# A nanobody against a mycobacterial DUF2249 domain

The starting design is a nanobody (VHH) that sits across a helix and neighbouring strand of a DUF2249 domain-containing protein from Mycobacteriaceae.

Target: MFMTLFDDPHAIDDTDEFDVRQIPKSQRHPMIFARFDALAAGESFVLVNSHDPIHLREEFARDRPGAYEWRYLEGSQSDRLWRIRIVRITEGDLLGLL

Starting design: QVQLVESGGGLVQAGGSLRLSCAASGNIGSLNFMGWYRQTPGSQRELVATIFVNDGRLAGNTNYVDSVKGRFTISGDNAKNTVYLQMSSLKPEDTAVYYCNLLRLGGRGIPNYNYWGQGTQVTVSS

In silico complex, binder last:
Amino acid sequence: MFMTLFDDPHAIDDTDEFDVRQIPKSQRHPMIFARFDALAAGESFVLVNSHDPIHLREEFARDRPGAYEWRYLEGSQSDRLWRIRIVRITEGDLLGLL
Amino acid sequence: QVQLVESGGGLVQAGGSLRLSCAASGNIGSLNFMGWYRQTPGSQRELVATIFVNDGRLAGNTNYVDSVKGRFTISGDNAKNTVYLQMSSLKPEDTAVYYCNLLRLGGRGIPNYNYWGQGTQVTVSS
Repeated sequence: MFMTLFDDPHAIDDTDEFDVRQIPKSQRHPMIFARFDALAAGESFVLVNSHDPIHLREEFARDRPGAYEWRYLEGSQSDRLWRIRIVRITEGDLLGLL
Repeated sequence: QVQLVESGGGLVQAGGSLRLSCAASGNIGSLNFMGWYRQTPGSQRELVATIFVNDGRLAGNTNYVDSVKGRFTISGDNAKNTVYLQMSSLKPEDTAVYYCNLLRLGGRGIPNYNYWGQGTQVTVSS
């Protein structure tokens, strides 16, 4: 079937993973926002977490409205593995197919 | 191997200022967080301030613990792989051992690594 015939330019890039599972919980959100805020428009990273980061997603919606895209790549509570691509976007430009 | 060399601690009166420095050397990676933690006897190390570094450039994305906001400023010198903590309006409760930290970011299948300096004592007298 056609599950993965084409590379997503942001889907498999080992250098853009940010694995927070070894970071103390109280420090994760500030570090994730610092990495996000350092992205240029169109850039992204893959957050790797042991849980669905629902509270982080709520913080992004509250604190960075309209500035990001949130894309679940993997999510399994039984495997304790969640990968989310977080993309820095700008108003209209990235979706305009430059 | 990463090495962190701290300096600038000491004794200061309340209301005074100190500037801590931390120079990083070795394989620090292209993406890392540098910053400062502090610890008092009987407590865990707590975050004081961090700054994100991308390819040796300070990205300008800083984070502070609430108790130091407006009083402490983290900054750095990209050419020297050095970060600074400017501490102003110091209070006796800021007394602690301050540790430089570098969190070298890994990738898929490569863990992050924390590196710590030796610590420098900051003592704020009333």

Numbering is sequential along each chain, not an antibody scheme. All structures and effects here are predictions, and real binding may differ.

Nanobody Phe33, in CDR1, packs against target Phe18, Met31 and Ala34. CDR2 and the framework follow the helix from target Gln27 to Ala38, while CDR3 runs beside target Asp14 to Asp19.

## The helix face and CDR2

The first design combines p.Phe33Tyr and p.Leu105Tyr, and the modelled interaction gets weaker. Both original side chains pack on target Phe18, and the variant has no reliable placement. This greasy patch may dislike hydroxyls or extra bulk, though the two mutations cannot be separated.

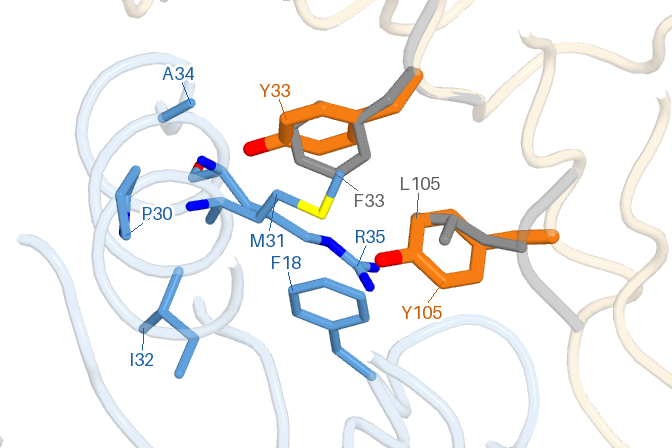
Mutations p.Phe33Tyr and p.Leu105Tyr on the earlier pose near target Phe18 and Met31, with old side chains gray, new ones orange and target residues blue. In every panel, a dashed line is a polar contact in that particular model; a bond that most other predictions lack is treated as absent in the text.

With p.Thr50Phe, p.Gly107Ser and p.Pro111Glu, the modelled interaction gets stronger, and this becomes the working design. In CDR2, Thr50 only grazes target Met31, whereas Phe50 packs on both Pro30 and Met31 of the target. Neither new CDR3 residue holds a steady contact, so the ring covering nonpolar helix surface is the likeliest contributor.

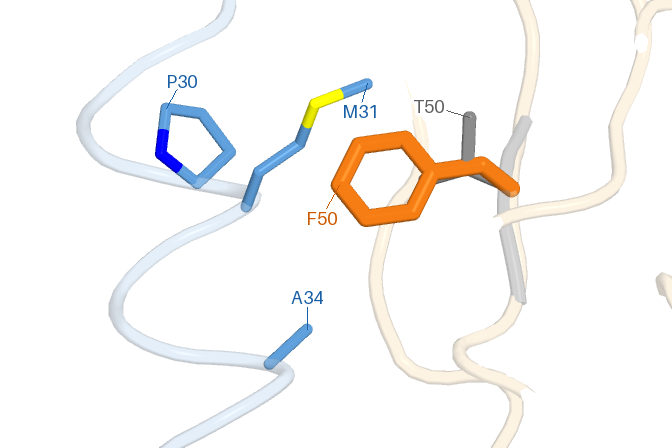
Mutation p.Thr50Phe in the new pose, beside target Pro30, Met31 and Ala34.

Adding p.Gly56Arg strengthens the modelled interaction again and is carried forward. Gly56 in CDR2 has no steady contact, but the long, positive arginine forms a salt bridge with target Glu43. The pose also shifts, so the bridge may be only part of the benefit.

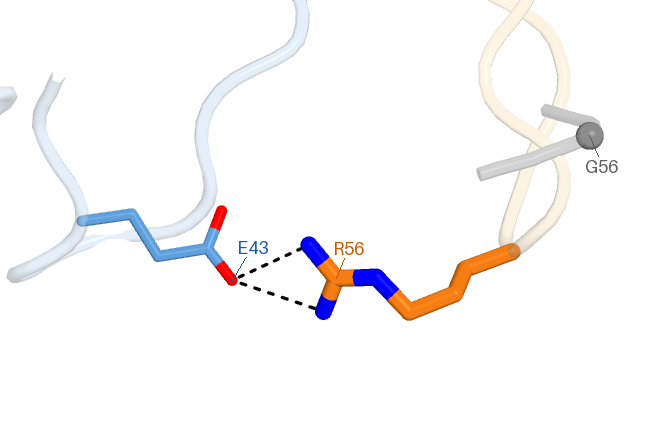
Mutation p.Gly56Arg in the new pose, with target Glu43.

Together, p.Ile28Thr, p.Asn32Arg and p.Phe50Thr make the modelled interaction much weaker. The CDR1 positions have no steady contact before or after, while Thr50 gives up the packing on target Pro30 and Met31. The nanobody shifts, losing hydrogen bonds from Tyr37 to target Gln27 and from Arg57 to the backbone of target Ala38. I suspect the missing ring.

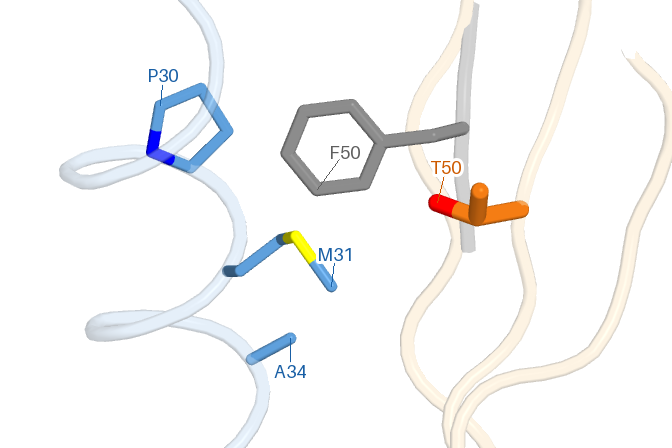
Mutation p.Phe50Thr beside target Pro30, Met31 and Ala34.

A much weaker modelled interaction follows p.Phe33Tyr, p.Arg57Thr and p.Gly106Asp, with no dependable pose. Threonine cannot reproduce Arg57's salt bridge to target Glu43, tyrosine adds polarity against target Phe18 and Met31, and aspartate brings negative charge near target Glu17. Any could contribute.

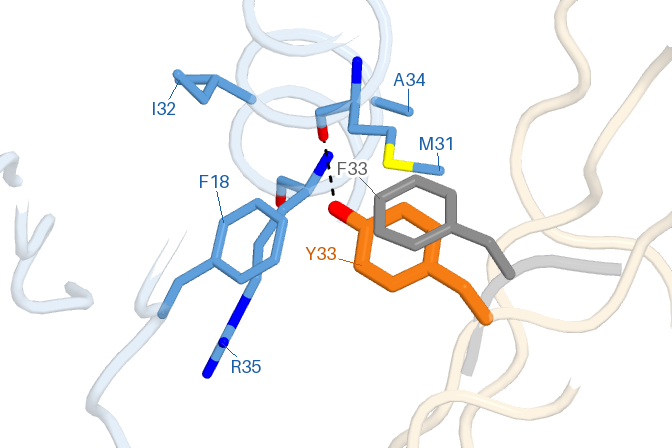
Mutation p.Phe33Tyr among target Phe18, Met31, Ala34 and Arg35.

## Where the loops meet the acidic stretch and helix

For p.Phe50Glu with p.Arg108Thr, the modelled interaction weakens sharply and the placement becomes uncertain. In the working design, Arg108 of CDR3 forms a salt bridge with target Glu17 and a backbone hydrogen bond with target Asp14, despite lying near positive target Arg83. The pair removes that charge and replaces Phe50's nonpolar ring with an acid, both plausible costs.

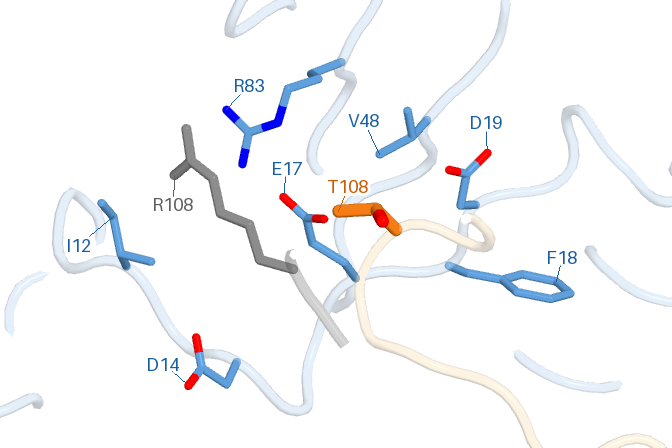
Mutation p.Arg108Thr on the earlier pose, near target Asp14, Glu17 and Arg83.

The pair p.Leu31Thr and p.Ser107Arg leaves the modelled interaction about the same. Position 31 in CDR1 still only brushes target Arg35. Arg107 packs on target Asp14, which serine merely grazes, but the added contact brings no evident gain.

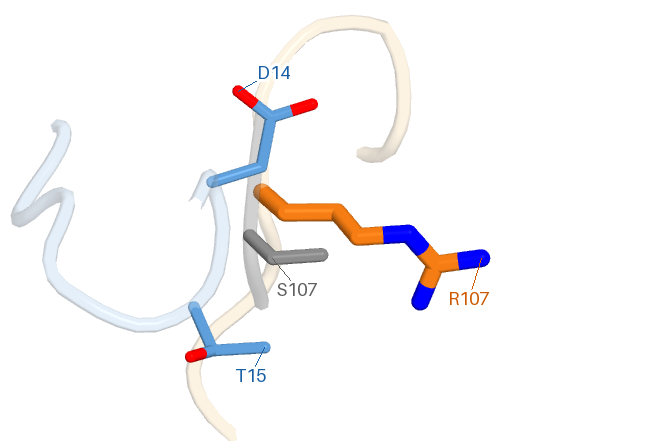
Mutation p.Ser107Arg beside target Asp14 and Thr15.

Combining p.Phe50Ile with p.Ser107Lys gives a far weaker modelled interaction and no trustworthy pose. Since a positive residue at 107 is tolerated in the previous design, suspicion falls on Ile50. A branched side chain may not cover target Pro30 and Met31 as a flat ring does.

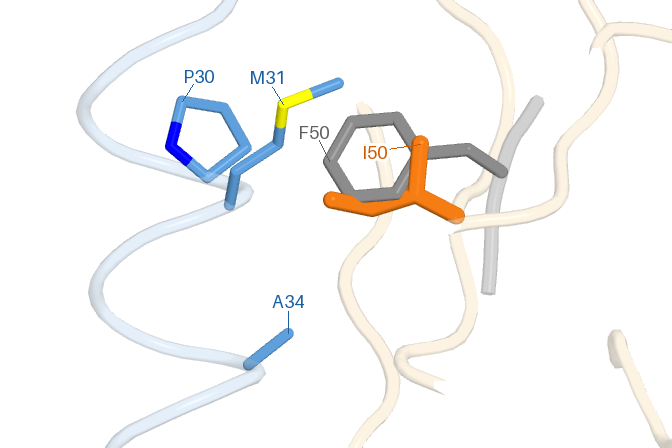
Mutation p.Phe50Ile beside target Pro30, Met31 and Ala34.

With p.Phe33Val, p.Phe50Gly and p.Arg108Ser, the modelled interaction again gets much weaker. No reliable pose emerges. Both rings that pack on target Met31 are gone, along with the charge facing target Glu17, so lost packing and lost attraction may compound each other.

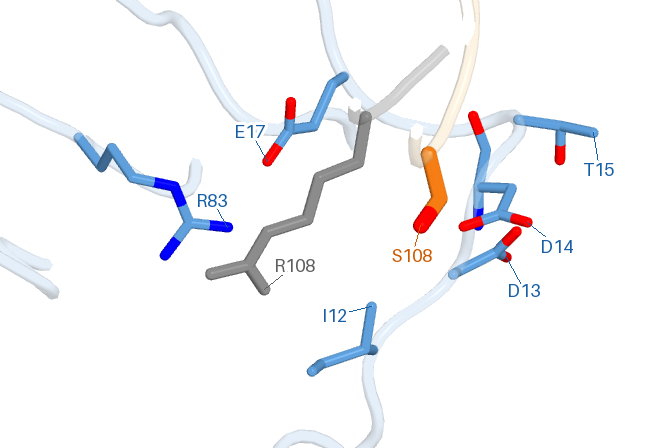
Mutation p.Arg108Ser on the earlier pose, near target Asp14, Glu17 and Arg83.

On its own, p.Gly106Asn weakens the modelled interaction. Gly106 in CDR3 lightly touches target Glu17, whereas asparagine grazes target Thr15, and nearby Arg108 stops packing on target Glu17. A new hydrogen bond from nanobody Asn61 to the backbone of target Ala34 does not compensate. The loop may need glycine's small size or flexibility.

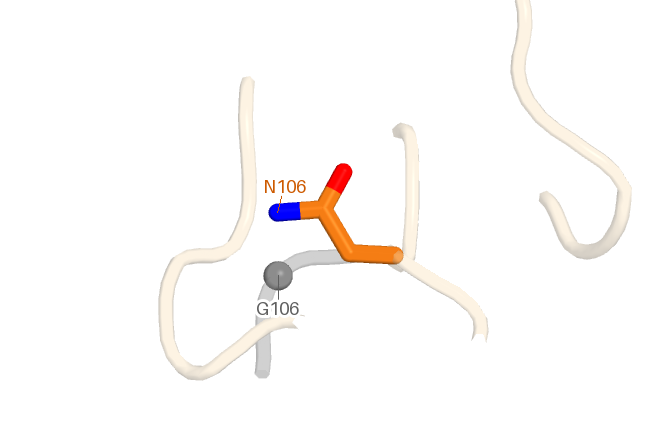
Mutation p.Gly106Asn, with no target residue close enough to draw.

Introducing p.Leu31Arg leaves the modelled interaction essentially unchanged. Leucine skims target Thr15 and Arg35, and arginine puts a like charge near the latter, while nanobody Ser107 gains packing on target Thr15. Position 31 is probably peripheral enough to tolerate the repulsion.

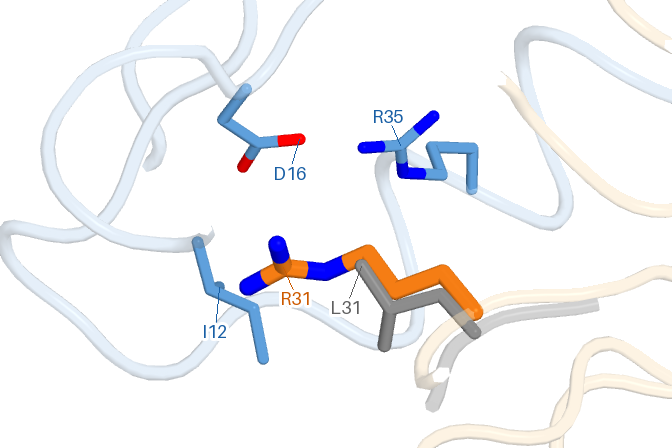
Mutation p.Leu31Arg in the new pose, near target Asp16 and Arg35.

Alone, p.Gly106Asp makes the modelled interaction much weaker. Aspartate finds no steady contact, Arg108 loses its packing on target Glu17, and Arg57 loses its hydrogen bond to target Ala38. Aspartate fares worse than the similarly sized asparagine, which suggests that repulsion from the acidic stretch adds to the cost of replacing glycine.

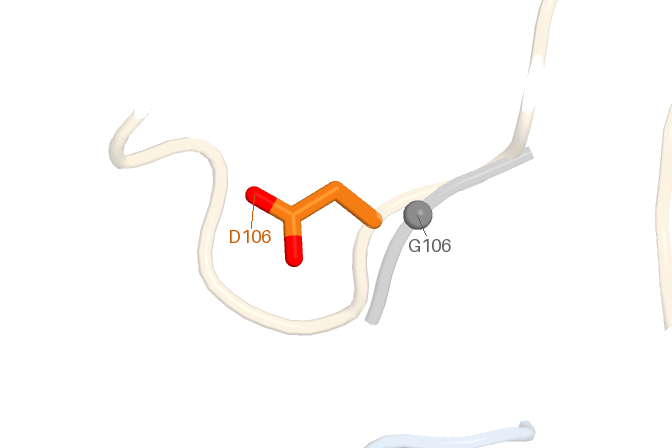
Mutation p.Gly106Asp, with no target residue within drawing range.

The modelled interaction also gets far weaker with p.Arg56Thr, p.Arg57Tyr and p.Leu103Glu, and the pose is unresolved. Both arginines pair with target Glu43 in the working design, and neither replacement is charged. At 103 in CDR3, an acid replaces a leucine packed on nonpolar target Ile23 and Met31. Either loss could matter.

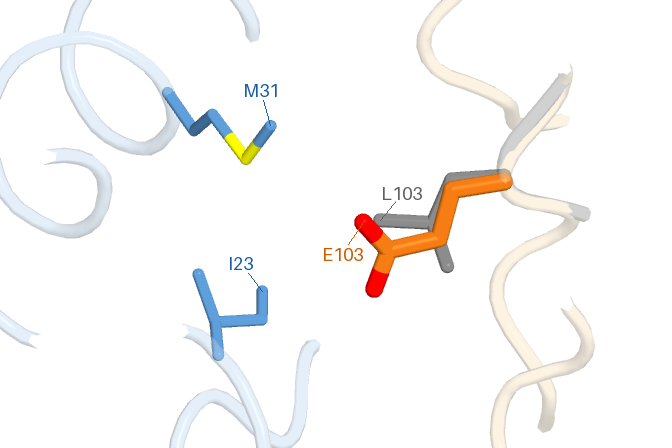
Mutation p.Leu103Glu on the earlier pose, beside target Ile23 and Met31.

After p.Ala59Ser, the modelled interaction holds about level. Both small side chains at this CDR2 position just brush target Ala38, and the hydroxyl finds no partner on the target.

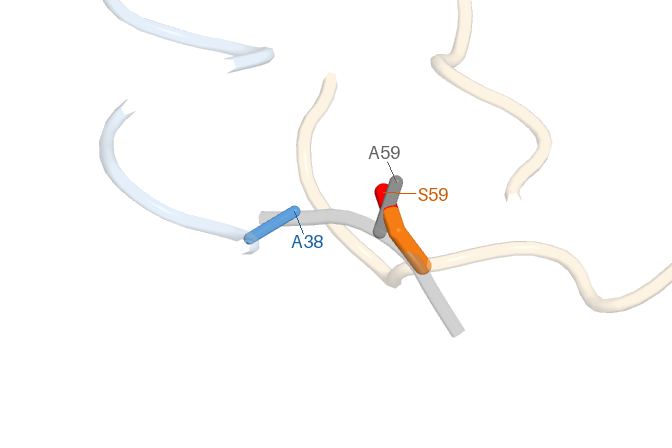
Mutation p.Ala59Ser beside target Ala38.

## CDR3 along the strand

Pairing p.Leu31Asn with p.Asn112Gln makes the modelled interaction much stronger, and this becomes the working design. Asn31 only grazes target Asp16 and Arg35. Gln112, one methylene longer than asparagine, keeps the hydrogen bond to the backbone of target Asp19 and adds packing on that residue.

Elsewhere, Gly106 gains a backbone-to-backbone hydrogen bond with target Glu17, and Phe33 packs on target Ala34. Leu103 loosens from target Ile23, and Arg108 stops packing on target Glu17 and leaves the vicinity of target Arg83. Gln112 plausibly lets CDR3 settle along the strand, but neither mutation is tested alone.

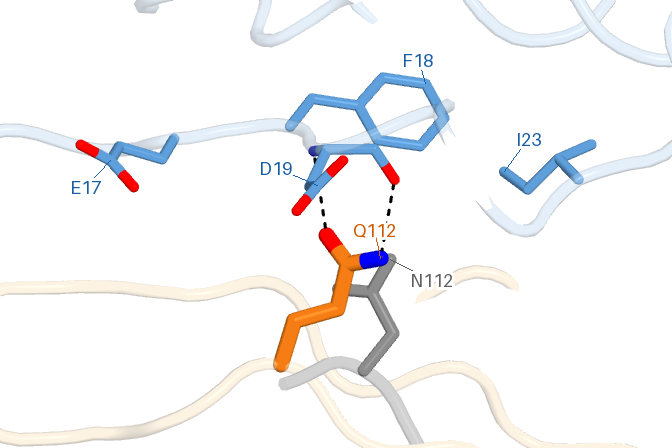
Mutation p.Asn112Gln near target Glu17, Phe18, Asp19 and Ile23.

With p.Arg108Lys and p.Ile110Asp, the modelled interaction hardly moves. Lysine keeps the positive charge but only skims target Asp14 and Thr15, where arginine packs on target Asp14. Neither residue at 110 holds a steady contact, which may explain why an acid is tolerated there.

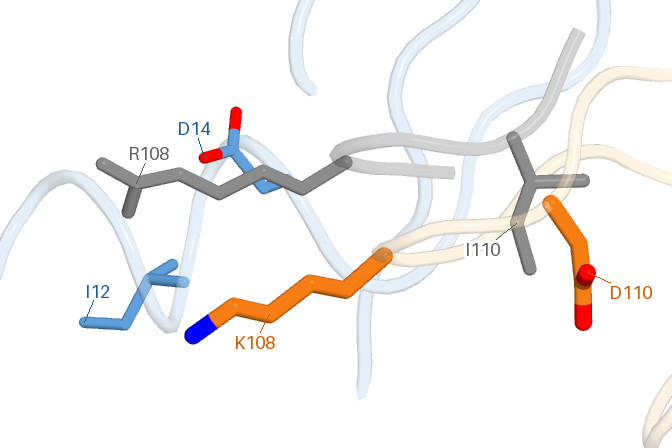
Mutations p.Arg108Lys and p.Ile110Asp, with target Ile12 and Asp14.

The combination of p.Phe50Tyr, p.Leu103Tyr and p.Leu105Gln yields a much weaker modelled interaction. Tyr50 keeps target Met31 but loses target Pro30. Tyr103 packs on target Ile23 and Met31, and Gln105 retains target Phe18 while hydrogen bonding to the backbone of target Asp19. However, the pose shifts, the strand hydrogen bonds from Gly106 and Gln112 disappear, and Leu47 leaves target Gln27. The new contacts seem to displace more useful ones.

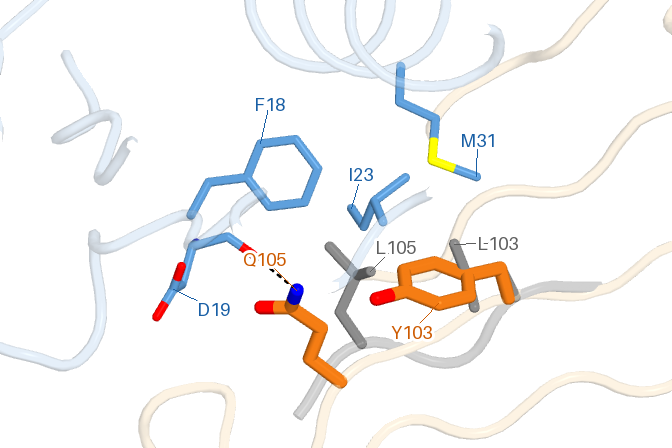
Mutations p.Leu105Gln and p.Leu103Tyr in the new pose, near target Phe18, Asp19, Ile23 and Met31.

Applying p.Ile28Thr, p.Asn54Asp and p.Arg108Lys gives no clear change in the modelled interaction. Position 28 still has no steady contact, Asp54 in CDR2 just reaches target Ala38, and Lys108 trades packing on target Asp14 for a light touch on target Thr15. Nanobody Asn61 gains a hydrogen bond to the backbone of target Ala34, without net benefit.

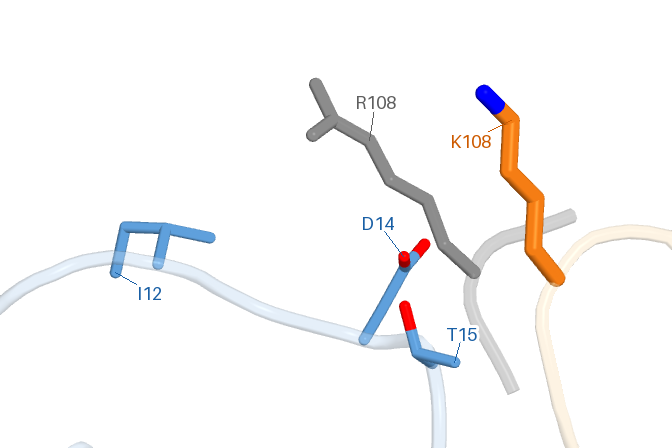
Mutation p.Arg108Lys near target Ile12, Asp14 and Thr15.

With p.Leu105Tyr, p.Gly106Asn and p.Gln112His, the modelled interaction weakens greatly. Tyr105 still packs on target Phe18 and takes up packing and a backbone hydrogen bond at target Asp19. His112 instead rests on target Gln22, and Asn106 loses glycine's hydrogen bond to target Glu17. Disrupted pairing along the strand probably outweighs some added packing on the helix.

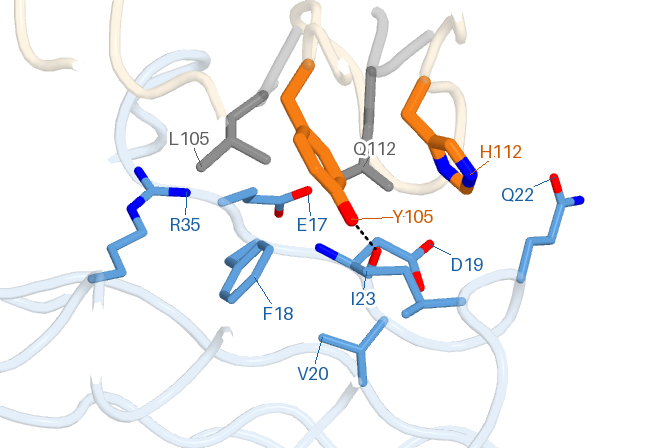
Mutations p.Leu105Tyr and p.Gln112His near target Phe18, Asp19 and Gln22.

## What this target wants

The best design carries p.Leu31Asn, p.Thr50Phe, p.Gly56Arg, p.Gly107Ser, p.Pro111Glu and p.Asn112Gln. Its modelled interaction is much stronger than the starting design's, and its interface is confidently predicted.

Final design: QVQLVESGGGLVQAGGSLRLSCAASGNIGSNNFMGWYRQTPGSQRELVAFIFVNDRRLAGNTNYVDSVKGRFTISGDNAKNTVYLQMSSLKPEDTAVYYCNLLRLGSRGIEQYNYWGQGTQVTVSS

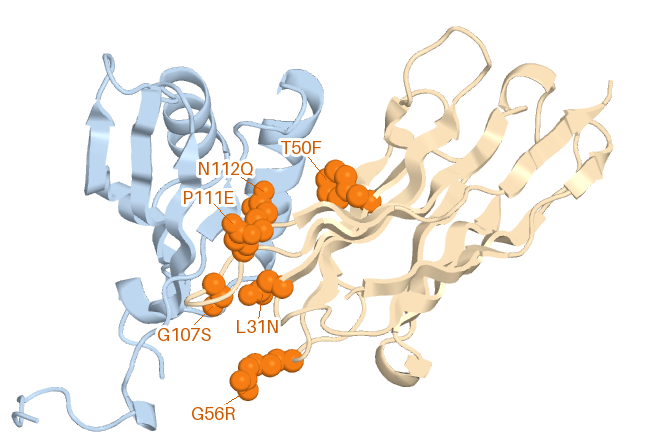
The final complex, with the target pale blue, the nanobody pale orange and side chains that differ from the start as orange spheres.

The predictions favor a nonpolar centre: Phe33 against target Phe18, Met31, Ala34 and Arg35, Phe50 over target Pro30 and Met31, and Leu105 on target Phe18. Along the helix, Tyr37 and Leu47 meet target Gln27, Asn61 meets target Ala34, and Phe52 covers target Arg35 and Ala38.

Along the strand, they favor glycine at 106, bonding through its backbone to target Glu17, and glutamine at 112, reaching target Asp19. Arginine or lysine suits 108, beside target Asp14. Arginine is also favored at 56 and 57, with Arg57 bonding to the backbone of target Ala38, although their salt bridges to target Glu43 are not among the final design's main contacts. Positions 28, 54, 59, 107 and 110 appear more forgiving.

The clearest thing to avoid is a side chain at 106, especially an acidic one. Designs that replace Phe33, Phe50, Leu103 or Leu105 are also all predicted to be weaker, even with tyrosine, though those mutations always come in combination. Extra contacts appear worthwhile only while the helix packing and strand hydrogen bonds stay in place.